# Antibody replacements against a bacterial VHL beta domain

A tryptophan on a loop marked one side of this site, beside strands rich in aromatics and arginines. The target was a von Hippel-Lindau disease tumour suppressor beta domain-containing protein from Micromonospora, or possibly one domain of it.

Target sequence: MRSTGGGRSTYVDFVNARRERVVVYWLDWDGRRRQYRTLGPGESYRQQTYVGHPWVVTNDRGWALACFQPEPETRRAVVR

Starting antibody Fv: VH: QVQLQESGPGLVKPSQTLSLTCSFSGFSDPIDIHIMGWIRQPSGKGLEWLAYIYGDDSTSYNPSLKSRLTISKDTSKNQVSLKITSVTAADTAVYFCARVNHEVLDYWGQGTLVTVSS VL: DIQMTQSTSSLSASVGDRVTITCRASQRISKGFAWYQQKPGKAVKLLIIYTSRLQSGVPSRFSGSGSGTDYTLTISSLQQEDFATYFCQQIYNYPFTFGQGTKLEIK

Predicted complex (target, then binder):
Amino acid sequence: MRSTGGGRSTYVDFVNARRERVVVYWLDWDGRRRQYRTLGPGESYRQQTYVGHPWVVTNDRGWALACFQPEPETRRAVVR
Amino acid sequence: QVQLQESGPGLVKPSQTLSLTCSFSGFSDPIDIHIMGWIRQPSGKGLEWLAYIYGDDSTSYNPSLKSRLTISKDTSKNQVSLKITSVTAADTAVYFCARVNHEVLDYWGQGTLVTVSS
Amino acid sequence: DIQMTQSTSSLSASVGDRVTITCRASQRISKGFAWYQQKPGKAVKLLIIYTSRLQSGVPSRFSGSGSGTDYTLTISSLQQEDFATYFCQQIYNYPFTFGQGTKLEIK
């Protein structure tokens, strides 16, 4: 998955519902991971992004736990 | 509303360390969730990207300058700082801080001039 | 490092003109590209992100295009306030290099 142009500005509310730390990455124009935030257990934050800009959340070992695609409406992205 | 203000020494002698501070206000969220960066513009030259610092304190540096650069933030003061060690005349520039969003610089300070001169 | 070249350092034009400013990358940069406007004594302004997306508050007379290595900024009808220096930037690979700038001057 990779970012594409032309999408509307939007938000994703990332929520770490796991008991371990996770890392939030933006996937760039070639699908490369760009680290934006580390979330501890129970932490959340709102991320400005664009429709067509996918995100991946990993554990501390870099293993992908989930992938999120932003929608025009603000959505919660819960990592369980 | 959004305001970025650079503060620097104005004049620094060669071989010394240049220290810059950027004050951050007017965003709805605290600085620790924003990505901040430093860019410079030497006189008569273009813009040069220096460093980003991410919300989790991870950093990205311009590889040609990495050995001399340190970017840091102080969350309690809503400030981001840049240090450049062992300065020379080539480090004379206007220094800008900026907010980074998806790698672009969407809010810039007005810049602060630093001159390296003996 | 990816080099960004703005072949024209200075460009003269009149109010009402259509102006095109070009930027060439030394390798492909996908859509990782932006345009900035700089006026003396003022904060730099982001104009265009991701090649063609206008930043909020930027007049519609500004447009961007390009792919691969060749990118352009177009002002469809130049206004008095558009006289400034324009920089391109690639945001594809570190270090995120800029072009050397194109100064747009009144003819």

Every structure and binding outcome here was a prediction from a modelled interface, with nothing measured. Numbering is sequential along each chain. Antibody residues carry VH or VL, and unprefixed residues belong to the target.

Initially, VH H102 of CDR-H3 sat among W26, T49, Y50, H53 and W55. The VL loops met the loop tryptophan, W29, along with D30, R32 and R34. Each mutant was compared with its parent, the best design at that point.

## VH I33Y / VL Y50E

Relative to the parent, this pair was predicted to bind far better. In CDR-H1, VH Y33 rested against R37, which isoleucine had only grazed. In CDR-L2, tyrosine had packed against W29 and H53, whereas VL E50 hydrogen-bonded to both, probably suiting their ring NH donors. VH E103 also gained a salt bridge to R34. Both replacements were kept.

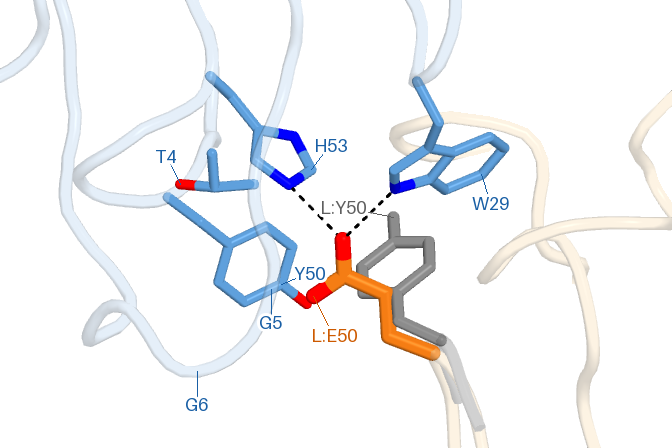
VL Y50E near W29, Y50 and H53, with the old side chain gray, the new one orange and target residues blue. The close-ups each come from a single predicted structure, whose polar contacts are dashed; some don't hold up in repeat predictions, and the text doesn't count them.

## VH H102T / VL Y92D

Modelling suggested much poorer binding, and the mutant could not be placed reliably. VH H102 had hydrogen-bonded to Y36, T49 and H53 within its aromatic pocket, while VL Y92 in CDR-L3 had lain against D30 and R32. The smaller side chains probably gave up packing.

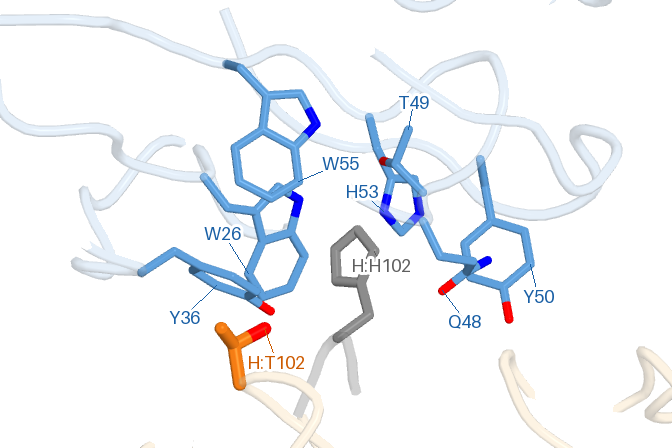
VH H102T, laid onto the parent's pose, among W26, Y36, H53 and W55.

## VH E103Q

This mutant was a worse predicted binder than the parent. The CDR-H3 glutamate had paired with R34 and hydrogen-bonded to Y36. With the neutral amide the pose changed, and VH Q103 met W29, Y50 and H53, suggesting that the charge had helped orient the antibody.

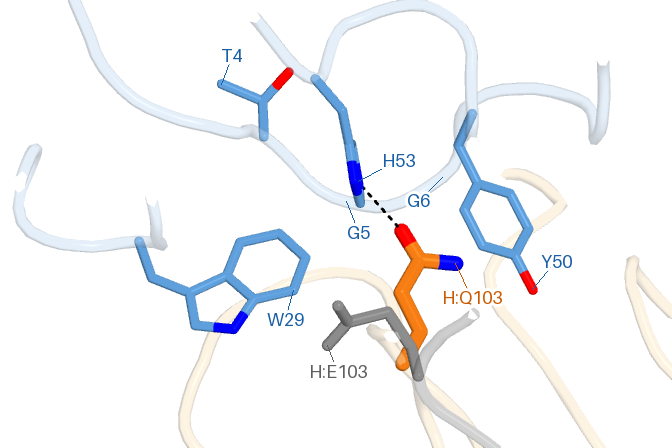
VH E103Q near W29, Y50 and H53, with the parent laid onto the new pose.

## VL I91Y/Y92E

Against the parent, this CDR-L3 pair was expected to bind far worse, and no dependable pose emerged. VL I91 had packed against W29, and both original residues had made backbone hydrogen bonds to R34. Crowding by the new ring, or an acid beside D30, could have been responsible.

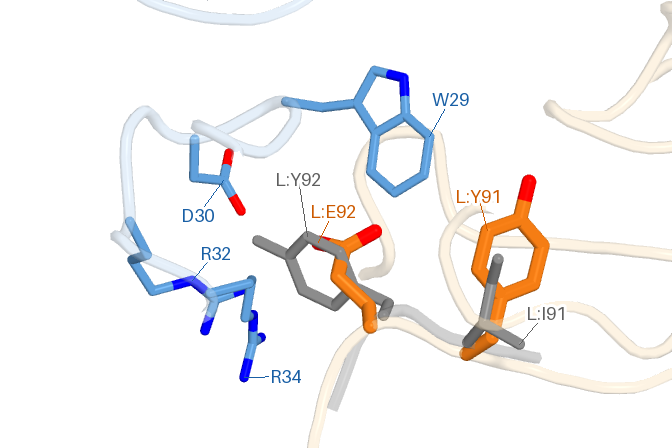
VL I91Y/Y92E beside W29, D30, R32 and R34.

## VH Y54F / VL N93D

The calculation pointed to better binding. The CDR-H2 ring only brushed Q35 and Y36, with or without its hydroxyl. In CDR-L3, VL D93 turned a hydrogen bond with R32 into a salt bridge, a plausible gain, although neither replacement was tested alone. Both were carried forward.

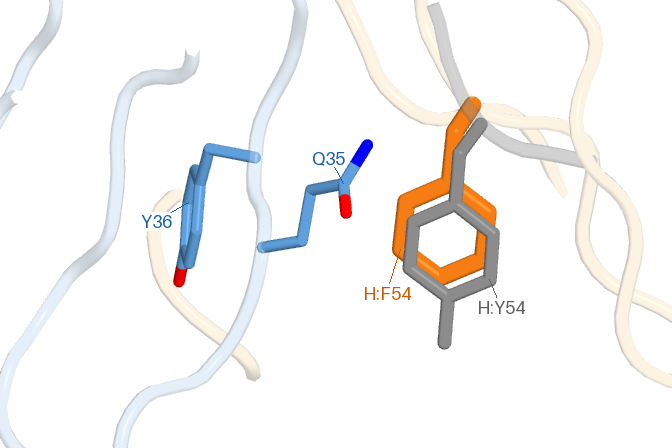
VH Y54F beside Q35 and Y36.

## VH Y33V / VL K31I

This mutant was modelled as a much weaker binder, with no trustworthy pose. In the parent, VH Y33 lay against Y45, and VL K31 of CDR-L1 against W29. Short, branched side chains may have fitted those rings poorly.

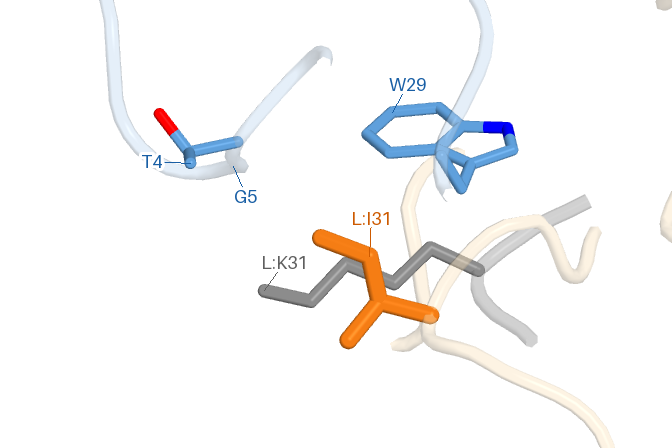
VL K31I near T4, G5 and W29.

## VL R28F

Compared with the parent, VL R28F was predicted to bind far worse, and its placement was uncertain. The CDR-L1 arginine had formed a salt bridge with D30. Phenylalanine could not, which suggested that this charge pair mattered.

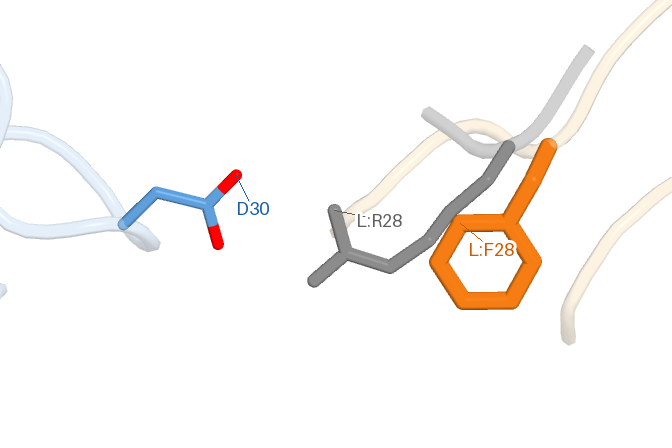
VL R28F, laid onto the parent's pose, beside D30.

## VH Y33F / VL E50L

Modelling indicated a large loss of binding and gave no reliable complex. VH F33 kept the ring that had met Y45, but VL L50 could not reproduce glutamate's hydrogen bonds to W29 and H53. The two effects were not separated.

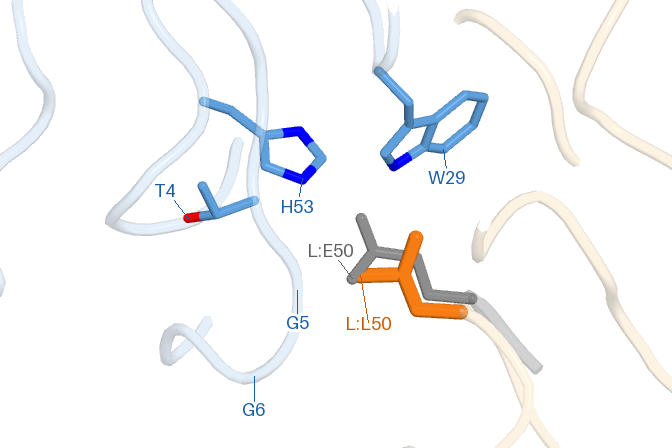
VL E50L, laid onto the parent's pose, near W29 and H53.

## VH D56L / VL K31R

This mutant was a poorer binder by prediction. In CDR-H2, VH D56 had rested against R37, whereas leucine found no lasting contact. VL R31 still lay against W29 and also reached G5, which was evidently too little to rescue the pair.

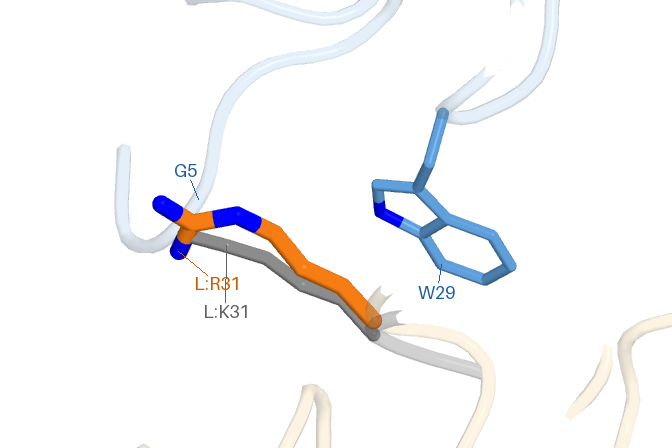
VL K31R beside G5 and W29.

## VL E50Y

Relative to the parent, this reversion was expected to bind far worse, and it gave no convincing pose. It isolated the value of VL E50, probably its hydrogen bonds to W29 and H53. The contacts did not explain why tyrosine had allowed a pose in the starting design.

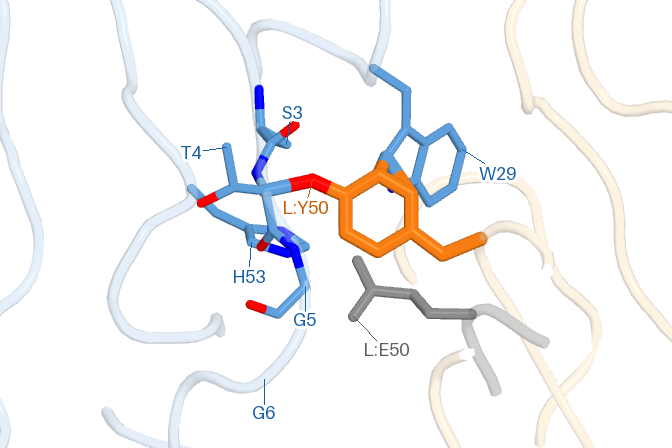
VL E50Y near G5, G6, W29 and H53.

## VL K31Y/I49Y

The calculation suggested much weaker binding and left the pose unresolved. VL K31 had packed against W29, and the framework residue VL I49 against the target's Y50. One or both new rings may have been too bulky.

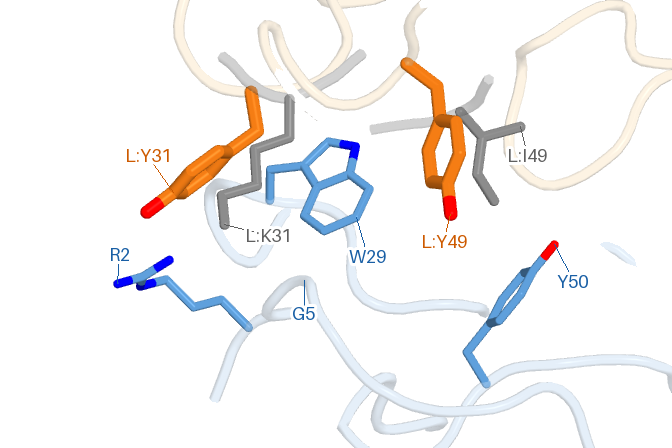
VL K31Y/I49Y near the target's W29 and Y50.

## VH G55Q

This mutant was a worse binder in the model. The CDR-H2 glycine had made no steady contact, and glutamine added a hydrogen bond to Q47. However, VH D32 lost its backbone hydrogen bond to R37, so the side chain may have disturbed the neighbouring loop's fit.

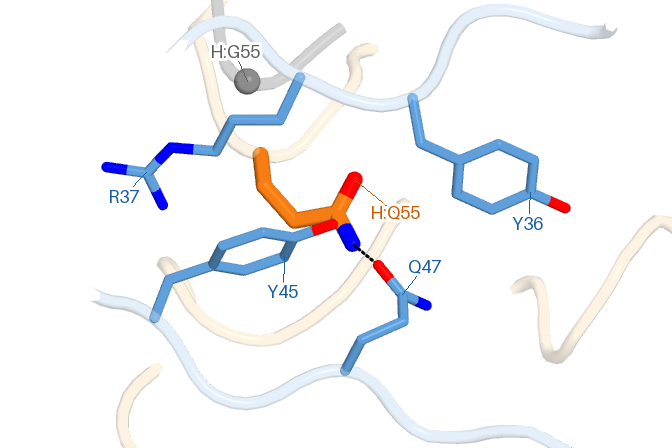
VH G55Q near R37, Y45 and Q47.

## VH S60K

Against the parent, VH S60K was predicted to bind better. Neither serine nor lysine at this CDR-H2 position touched the target consistently, so the contacts offered no explanation. The replacement was kept.

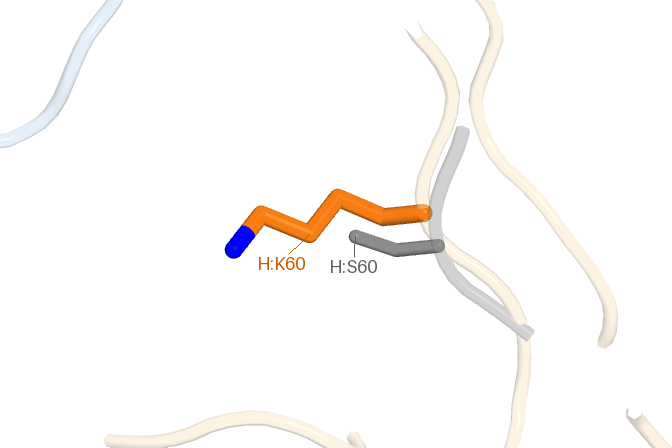
VH S60K, with no target residue close enough to draw.

## VH G55E / VL Y92W

Modelling pointed to far poorer binding. VH E55 gained hydrogen bonds to T38, but the bond from VH D32 to R37 disappeared again, and VH I35 and VH F54 came off Y36. VL W92 reached W29 while losing tyrosine's hydrogen bond to D30 and the backbone bond to R34. The losses apparently outweighed the gains.

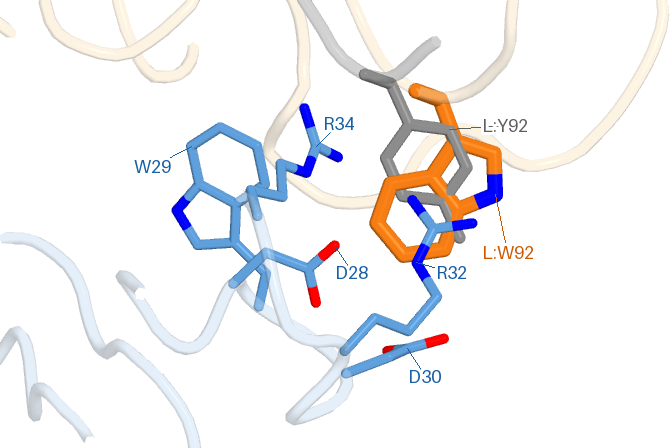
VL Y92W among W29, D30, R32 and R34.

## VH F54Y/H102V

This mutant was a weaker predicted binder than the parent. Either CDR-H2 ring lay against Y36. VH V102 still touched W26, T49 and Y50, but lacked histidine's hydrogen bonds and its packing with H53 and W55, probably leaving the pocket less well satisfied. VH N101 also switched its hydrogen bond from Q48 to Y50.

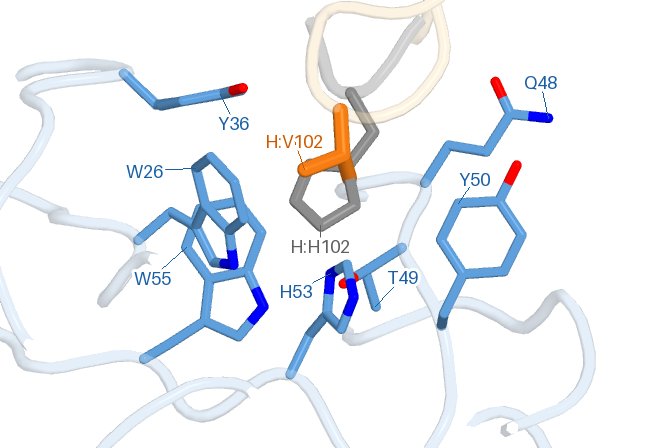
VH H102V among W26, T49, Y50, H53 and W55.

## VH D56L

Compared with the parent, VH D56L alone was expected to bind worse. Aspartate had lain against R37 and hydrogen-bonded to the backbone and side chain of T38. Leucine again made no lasting contact, suggesting that this patch needed a polar partner.

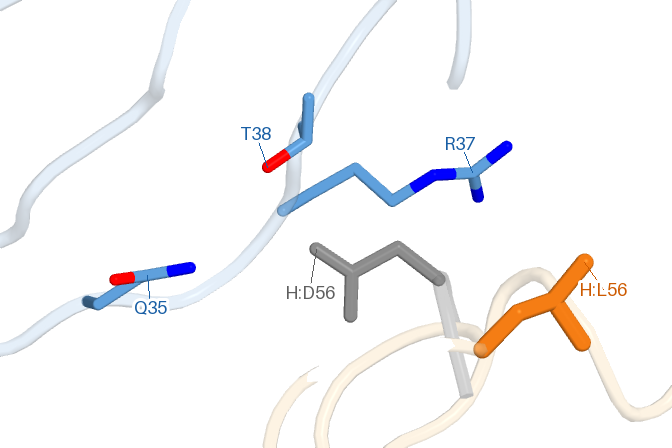
VH D56L near Q35, R37 and T38.

## VH I33Y/Y54F/S60K with VL Y50E/N93D

The best design overall carried these replacements: VH: QVQLQESGPGLVKPSQTLSLTCSFSGFSDPIDYHIMGWIRQPSGKGLEWLAYIFGDDSTKYNPSLKSRLTISKDTSKNQVSLKITSVTAADTAVYFCARVNHEVLDYWGQGTLVTVSS VL: DIQMTQSTSSLSASVGDRVTITCRASQRISKGFAWYQQKPGKAVKLLIIETSRLQSGVPSRFSGSGSGTDYTLTISSLQQEDFATYFCQQIYDYPFTFGQGTKLEIK

It was predicted to bind far better than the start, through a confidently modelled interface.

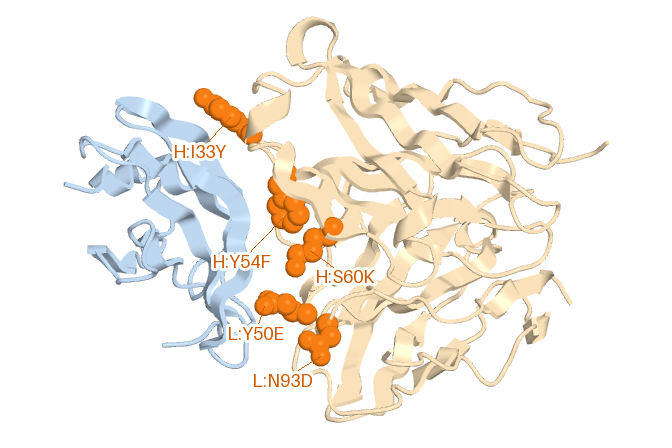
The final complex, with the target pale blue, the antibody pale orange and side chains that differ from the start as orange spheres.

At the centre, the predictions favored side chains that combined packing with hydrogen bonds: VL E50 at W29 and H53, VH H102 in the aromatic pocket, and VL Y92 at D30 and R32. Around them they favored complementary charges, with VH E103 at R34, VL R28 at D30, VL D93 at R32 and VH D56 beside R37 and T38. The best model also packed VH Y33 against Y45 and R46, and VL K31 against W29. Single replacements supported VL E50, VL R28, VH E103, VH D56 and, without a direct contact, VH K60. The other preferences rested on paired changes.

The predictions argued against neutralizing the contacting charges, making the polar contacts hydrophobic, or adding a long side chain at VH G55. More tentatively, they disfavored extra aromatic bulk around the target's W29 and Y50.